Mutational analysis of an antibody Fv modelled against an HPt domain-containing protein

The target was an HPt domain-containing protein from Campylobacterales, possibly a single domain of it: MKKELPYFDRCFIEMKEMFNLPDDIFFELNDAFFDIAFQQIELLRTALLQKDMEQLILHSHTLKGSSASLRHLTISNLSSEIEDHAKANEPFDYATAIYTLSQNLATLRSQYMNWKPHRQSTHP

The starting Fv, numbered sequentially along each chain, was: VH: QVQLQQSGPELEKPGASVKISCKASGYTFTNYTMNWVKQSHGKSLEWIGLIIPIVDFASYNQKFRGKATLTVDKSSSTAYMDLLSLTSEDSAVYFCARNILGSGPLDYWGSGTPVTVSS VL: DIELTQSPAIMSASPGEKVTMTCSASSSVSYMHWYQQKSGTSPKRWIYDTSNLASGVPGRFSGSGSGNSYSLTISSVEAEDDATYYCQQSVKSPWTFGSGTKVEIK

Nothing was measured in the laboratory; every structure and outcome was a computed prediction.

The first variant combined VH F57W/S59W in CDR-H2 with VL K92R/S93H in CDR-L3. VH Phe57 had packed against target Leu21, Pro22 and Ile25, and VH Ser59 had hydrogen bonded to the target Phe19 backbone. VL Lys92 had grazed target Glu17 and Met18, while VL Ser93 shared a backbone hydrogen bond with Glu17. For binding, the combination was predicted to be severely detrimental. No reliable complex emerged, possibly because the larger side chains crowded the target segment from Glu17 to Pro22.

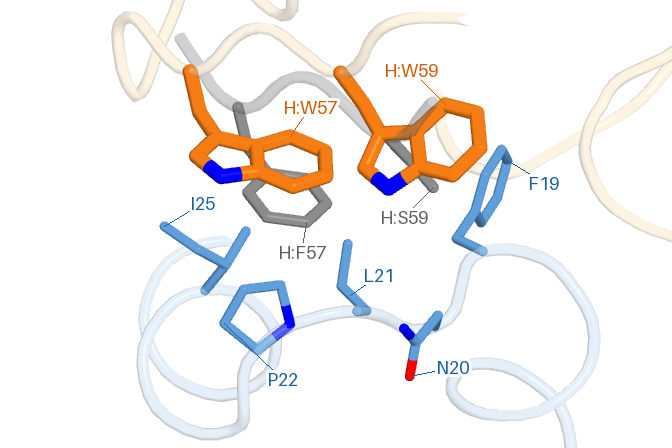
VH F57W/S59W beside target Phe19, Leu21, Pro22 and Ile25, with old side chains in gray, new ones in orange and target residues in blue. Each close-up shows one of several predicted models, with close polar atoms joined by dashes; the text counts only contacts that most of the models share.

The second variant carried VH N31E/S59V/L101D and VL W95I. In CDR-H1, VH Asn31 had brushed target Thr62 and Ser66; in CDR-H3, Leu101 had packed against target Met15, Phe19 and Ser69. VL Trp95 of CDR-L3 had lain against target Met18 and Phe19 and, like VH Ser59, made a hydrogen bond to the target backbone. The variant lost much of its predicted affinity and could not be placed with confidence. Putting a carboxylate in a largely nonpolar site while removing hydrogen-bonding side chains was plausibly costly.

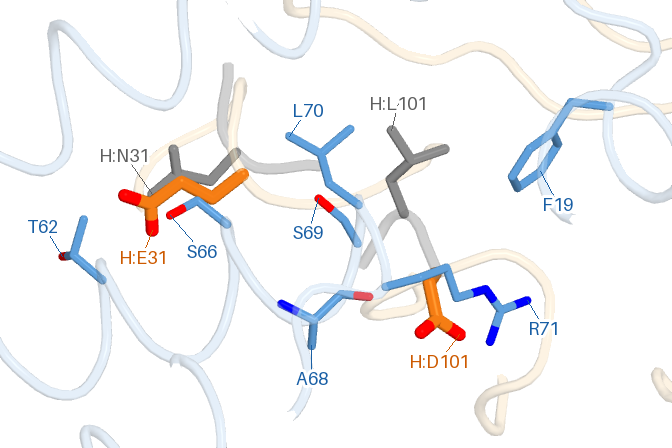
VH L101D/N31E near target Phe19, Thr62, Ser66 and Ser69.

VH Y32E/V55I/S59M/I100P again replaced Ser59. Tyr32 of CDR-H1 had made no stable contact, Val55 of CDR-H2 had rested on target Ile25, Glu28 and Leu29, and Ile100 of CDR-H3 had skimmed target Gly65 and Ser69. Modelled binding was probably far looser than the baseline's. With no dependable pose the cause remained open, although methionine could not supply the serine hydroxyl and proline may have distorted CDR-H3.

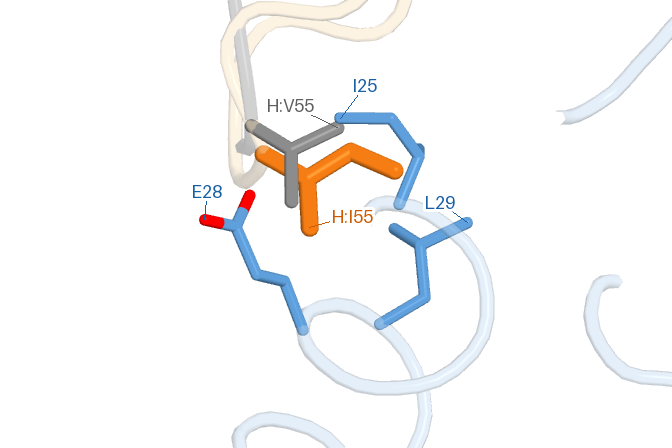
VH V55I, superposed on the earlier pose, with target Ile25, Glu28 and Leu29.

VH I52T/S59H with VL V91P altered Ser59 alongside two peripheral residues. VH Ile52 of CDR-H2 had lightly touched target Leu21 and Leu29, and VL Val91 of CDR-L3 had done likewise at target Glu17 and Met18. In silico this looked like a major downgrade, again without a credible complex. Every Ser59 replacement so far had fared badly, suggesting a need for a small hydroxyl side chain, but none had been tested alone.

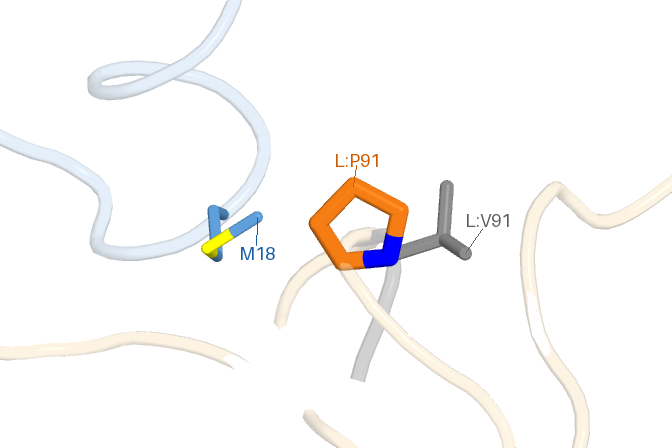
VL V91P, superposed on the earlier pose, with target Met18.

VH F57N with VL S93F/W95V exchanged the aromatic residues lying on target Leu21, Pro22 and Ile25 and on Met18 and Phe19, together with the serine beside target Glu17. Binding was expected to fall sharply. No trustworthy pose was obtained, perhaps because asparagine and valine could not cover the hydrophobic surfaces that the rings had occupied.

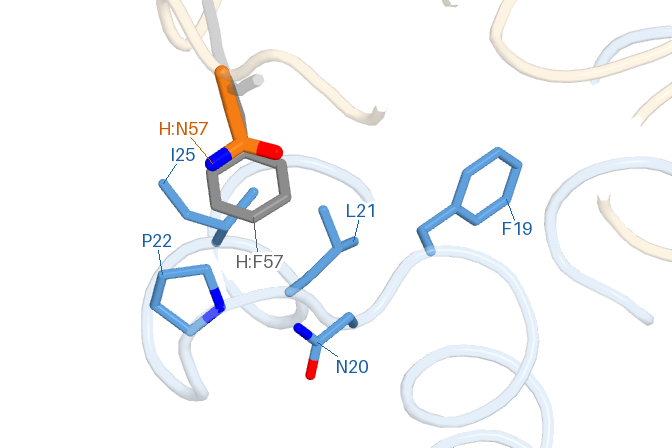
VH F57N near target Leu21, Pro22 and Ile25.

VH L50V shortened a CDR-H2 residue that had packed on target Phe19. The mutation left predicted binding essentially unchanged and was not retained. Valine still reached Phe19, so a smaller aliphatic group apparently sufficed. VH Gly102 lost its backbone hydrogen bond to target Arg71, while the VH Leu101 backbone gained one to target Ser69.

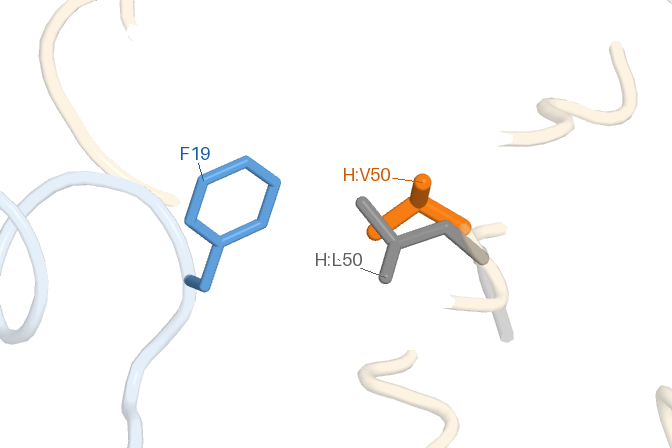
VH L50V beside target Phe19.

VH I52R/L101Y with VL K92L changed the leucine against target Met15, Phe19 and Ser69, the isoleucine near target Leu21 and Leu29, and the lysine near target Glu17. The computed effect on binding was strongly unfavorable, and the arrangement of the complex was uncertain. Arginine may have been ill suited to its leucine neighbors, and tyrosine too large for its site.

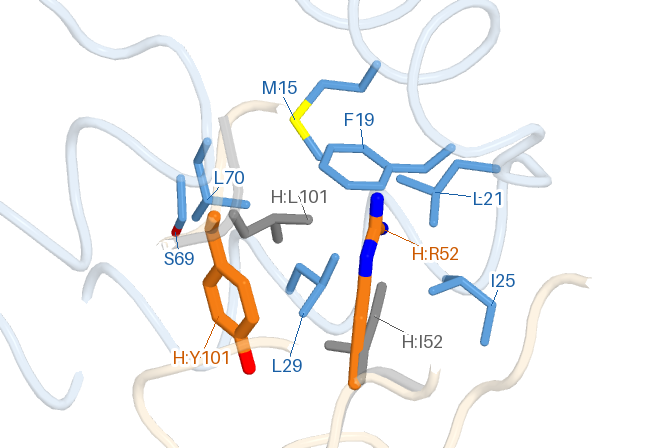
VH L101Y/I52R, superposed on the earlier pose, with target Met15, Phe19, Leu21 and Leu29.

VH I54F/S59M/L101V involved Ile54 of CDR-H2, which had only grazed target Leu29, as well as the serine and leucine that met target Phe19. Predicted affinity dropped steeply, and no convincing pose remained. Valine might have been too short at position 101, but the loss of the Ser59 hydroxyl or the added bulk at position 54 could equally have been responsible.

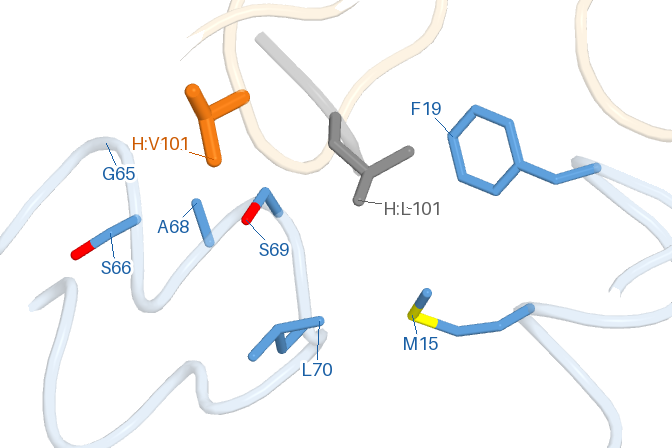
VH L101V, superposed on the earlier pose, with target Met15, Phe19, Ser69 and Leu70.

VH T30F/N31F/S103H modified CDR-H1 and CDR-H3. Thr30 and Ser103 had lacked persistent contacts, and Asn31 had just reached target Thr62 and Ser66. The modelled complex was probably tighter, and this variant became the baseline. Phe31 packed against target Ile36, Ser66 and Ser69, with a backbone hydrogen bond to Ser69, whereas Phe30 had no stable contact and His103 merely brushed target Met18 and Arg71. VH Thr33 also gained target Phe19, and VH Leu101 gained target Leu70. Burial of the Phe31 ring offered a likely explanation, though it was not isolated.

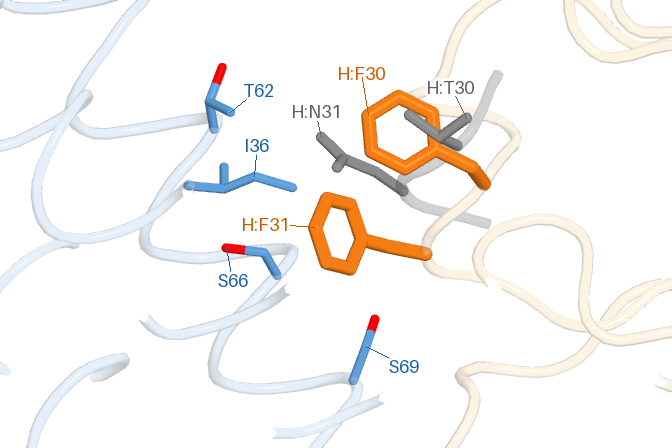
VH N31F/T30F with target Ile36, Thr62, Ser66 and Ser69.

VH I100V/L101I with VL V91F was made on this baseline, where VH Ile100 packed on target Ser69, VH Leu101 on target Leu29, Ser69 and Leu70, and VL Val91 lay loosely by target Glu17 and Met18. Computationally, it appeared to be a large step down. Val100 kept Ser69, Ile101 met Met15, Leu29 and Leu70 and formed a backbone hydrogen bond with Ser69, and Phe91 remained peripheral. The VH Thr33 contact with target Phe19 and the VH Gly102 bond to target Arg71 disappeared, but these changes did not readily explain so large a decline.

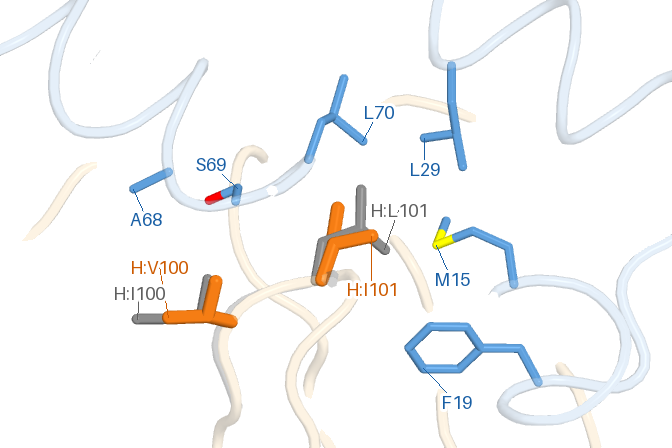
VH L101I/I100V with target Met15, Leu29, Ser69 and Leu70.

VH I100V/G104R with VL V91T repeated the shortening beside target Ser69 and replaced a CDR-H3 glycine and the VL valine, both marginally touching target Met18. Binding was predicted to decline. Val100 now only grazed Ser69, Arg104 scarcely reached target Ala68, and Thr91 added nothing. VH Phe31, VH His103 and VL Ser93 gained packing on target Phe33, Met18 and Phe19, respectively. However, VH Thr33 lost Phe19, Leu101 lost Leu70 and Gly102 lost Arg71, suggesting a less favorable seating of CDR-H3.

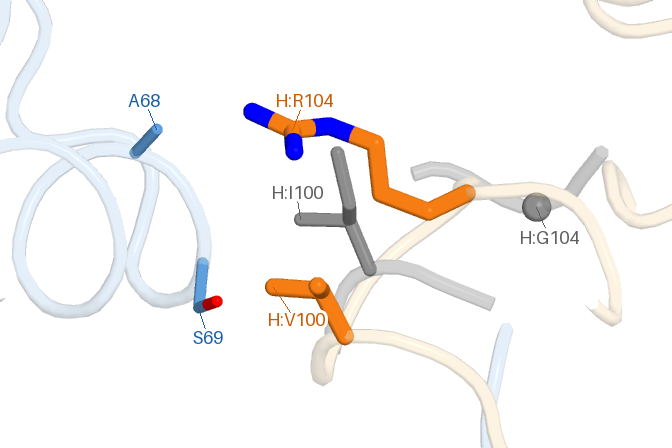
VH I100V/G104R near target Ala68 and Ser69.

VH G102Y with VL K92Y/S93Y introduced tyrosines into both CDR3 loops. The VH Gly102 backbone had hydrogen bonded to target Ser69 and Arg71, while VL Lys92 packed on target Glu17 and VL Ser93 bonded to its backbone. These mutations greatly weakened modelled binding. Tyr102 packed against target Glu14, Met15, Leu70 and Arg71, Tyr93 against Met18 and Phe19, and Tyr92 lost touch. The hydrogen bonds of the replaced residues vanished, as did that of VH Ser59. The rings probably prevented close backbone approach, for which extra packing did not compensate.

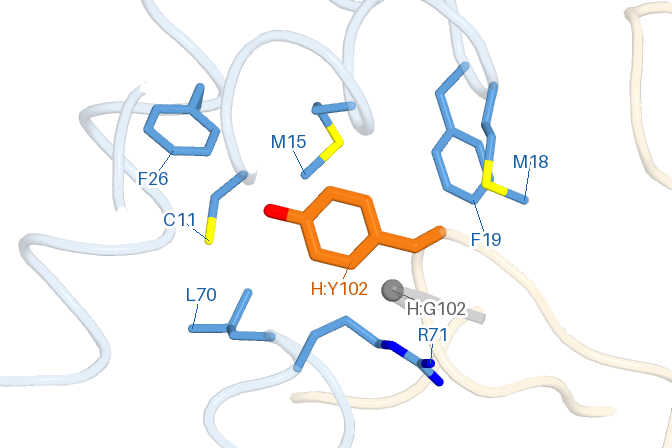
VH G102Y with target Met15, Met18, Leu70 and Arg71.

VH F29S replaced a CDR-H1 residue that had no lasting contact with the target. It was predicted to benefit binding and was carried into the baseline. Ser29 only brushed target Gly65 and Ser66, but VH Phe31 gained target Ala32 and Phe33, and VH His103 hydrogen bonded to the target Ala68 backbone, although VH Leu101 lost Leu70. Position 29 usually anchors CDR-H1 internally, so removing its ring may have let the loop settle against the target helices.

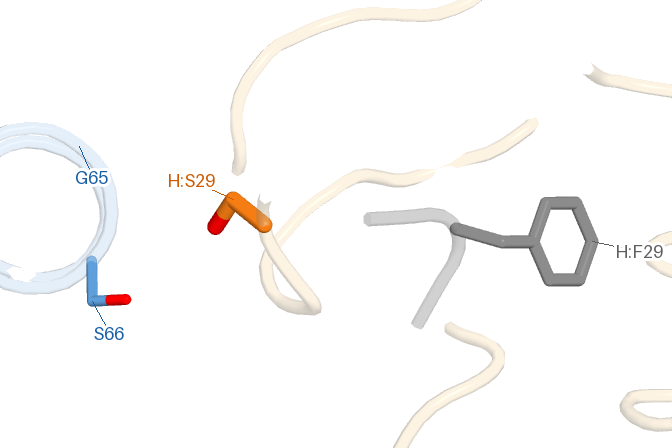
VH F29S near target Gly65 and Ser66, with the previous binder superposed on the new pose.

VH F57Y/I100E with VL Y31P/S93G followed. VH Phe57 had covered target Leu21, Pro22 and Ile25, and VH Ile100 target Ser69; VL Tyr31 of CDR-L1 had grazed target Met18, and VL Ser93 had bonded to the Glu17 backbone. The variant kept roughly the same predicted affinity and was not adopted. Tyr57 preserved the packing and added a hydrogen bond to the target Asn20 backbone, Glu100 hydrogen bonded to Ser69, and Pro31 lost contact. Gly93 retained the Glu17 bond, which evidently required no side chain. Small gains and losses may have cancelled.

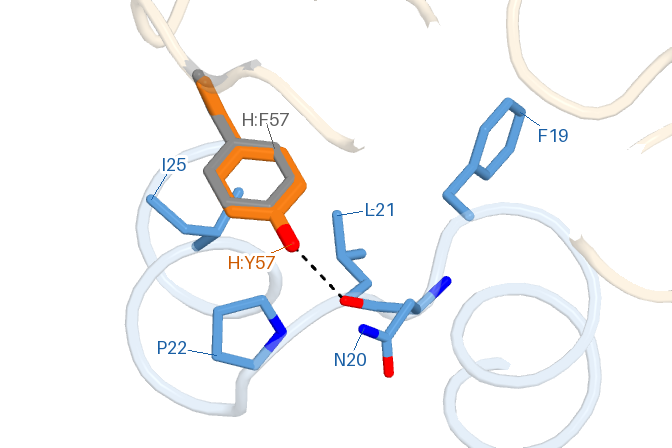
VH F57Y with target Asn20, Leu21, Pro22 and Ile25.

In VH L50N/I54V with VL Y31N/K92G, the original VH residues had packed on target Phe19 and Ala32, respectively, and the VL residues had lightly touched target Met18, Lys92 also reaching Glu17. Computed binding was probably looser than the baseline's. Val54 barely reached Leu29 and Ala32, and the other replacements had no stable contacts. VH Phe31 and Ser59 lost their hydrogen bonds, and VH Ile100 its packing on target Ser69. Since valine had been tolerated at VH position 50, polar asparagine may have been a poor partner for Phe19.

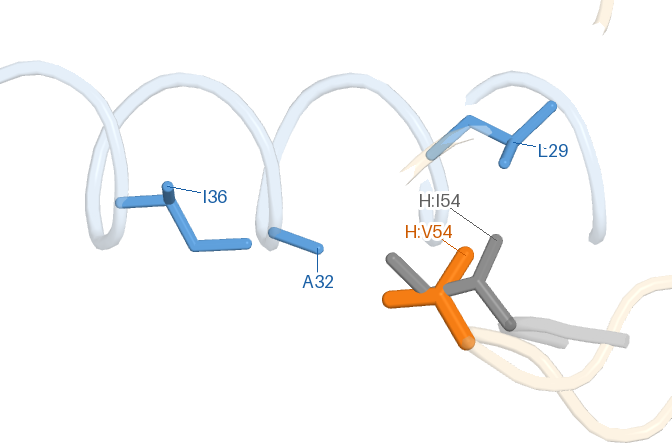
VH I54V with target Leu29, Ala32 and Ile36.

VH L101I/G104P/P105S with VL Y31R reworked CDR-H3 and CDR-L1. VH Leu101 had packed on target Met15, Phe19 and Leu29, VH Gly104 and VL Tyr31 had skimmed target Met18, and VH Pro105 had made no regular contact. In silico this looked like an upgrade, and it became the baseline. Ile101 packed on Phe19, Leu29 and Leu70, Pro104 packed on Met18, and Ser105 stayed unengaged. VL Arg31 formed a salt bridge with target Glu14, albeit near the like-charged Arg71. These gains apparently outweighed the loss of VH Phe31's Ala32 contact and Ser69 bond, and of VL Trp95's packing on Met18. L101I had also appeared in a much poorer variant, so it could not be credited independently.

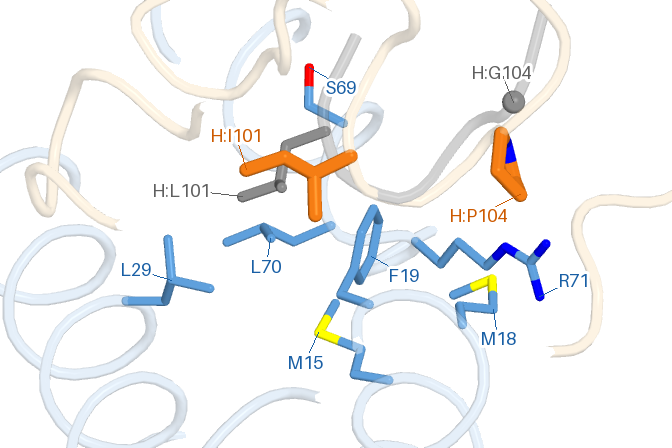
VH L101I/G104P with target Met18, Phe19, Leu29 and Leu70.

The best design overall therefore carried VH F29S/T30F/N31F/L101I/S103H/G104P/P105S and VL Y31R. It was predicted to bind far better than the starting Fv, with a confidently modelled interface in which VH Ser29 hydrogen bonded to target Ser69 and VH Phe30 packed on target Ile36.

Its sequence was: VH: QVQLQQSGPELEKPGASVKISCKASGYTSFFYTMNWVKQSHGKSLEWIGLIIPIVDFASYNQKFRGKATLTVDKSSSTAYMDLLSLTSEDSAVYFCARNIIGHPSLDYWGSGTPVTVSS VL: DIELTQSPAIMSASPGEKVTMTCSASSSVSRMHWYQQKSGTSPKRWIYDTSNLASGVPGRFSGSGSGNSYSLTISSVEAEDDATYYCQQSVKSPWTFGSGTKVEIK

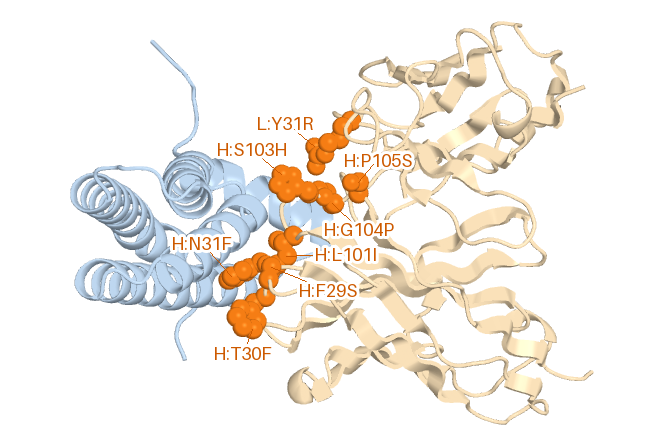
The final complex, with the target in pale blue, the binder in pale orange and side chains differing from the start as orange spheres.

Overall, the predictions favored hydrophobic coverage of the target helices, bordered by hydrogen bonds to the target backbone. Target Phe19 was surrounded by VH Thr33, a leucine or valine at VH 50, a leucine or isoleucine at VH 101 and VL Trp95. An aromatic ring suited VH 31, against target Leu29, Phe33, Ile36 and Leu70, and VH 57, against target Leu21, Pro22 and Ile25, with aliphatic VH Ile54 and Val55 in between. Small residues were favored at VH 29, and at VH 59, VH 102 and VL 93, which bonded to target Phe19, Ser69 and Arg71, and Glu17, respectively. VH His103, VH Pro104 and VL Arg31 complemented target Ala68, Met18 and Glu14. The predictions argued against bulk at the close backbone contacts, charged or polar groups in the hydrophobic sites around Phe19, and removal of the rings at VH 57 and VL 95, although most of this evidence came from combined mutations.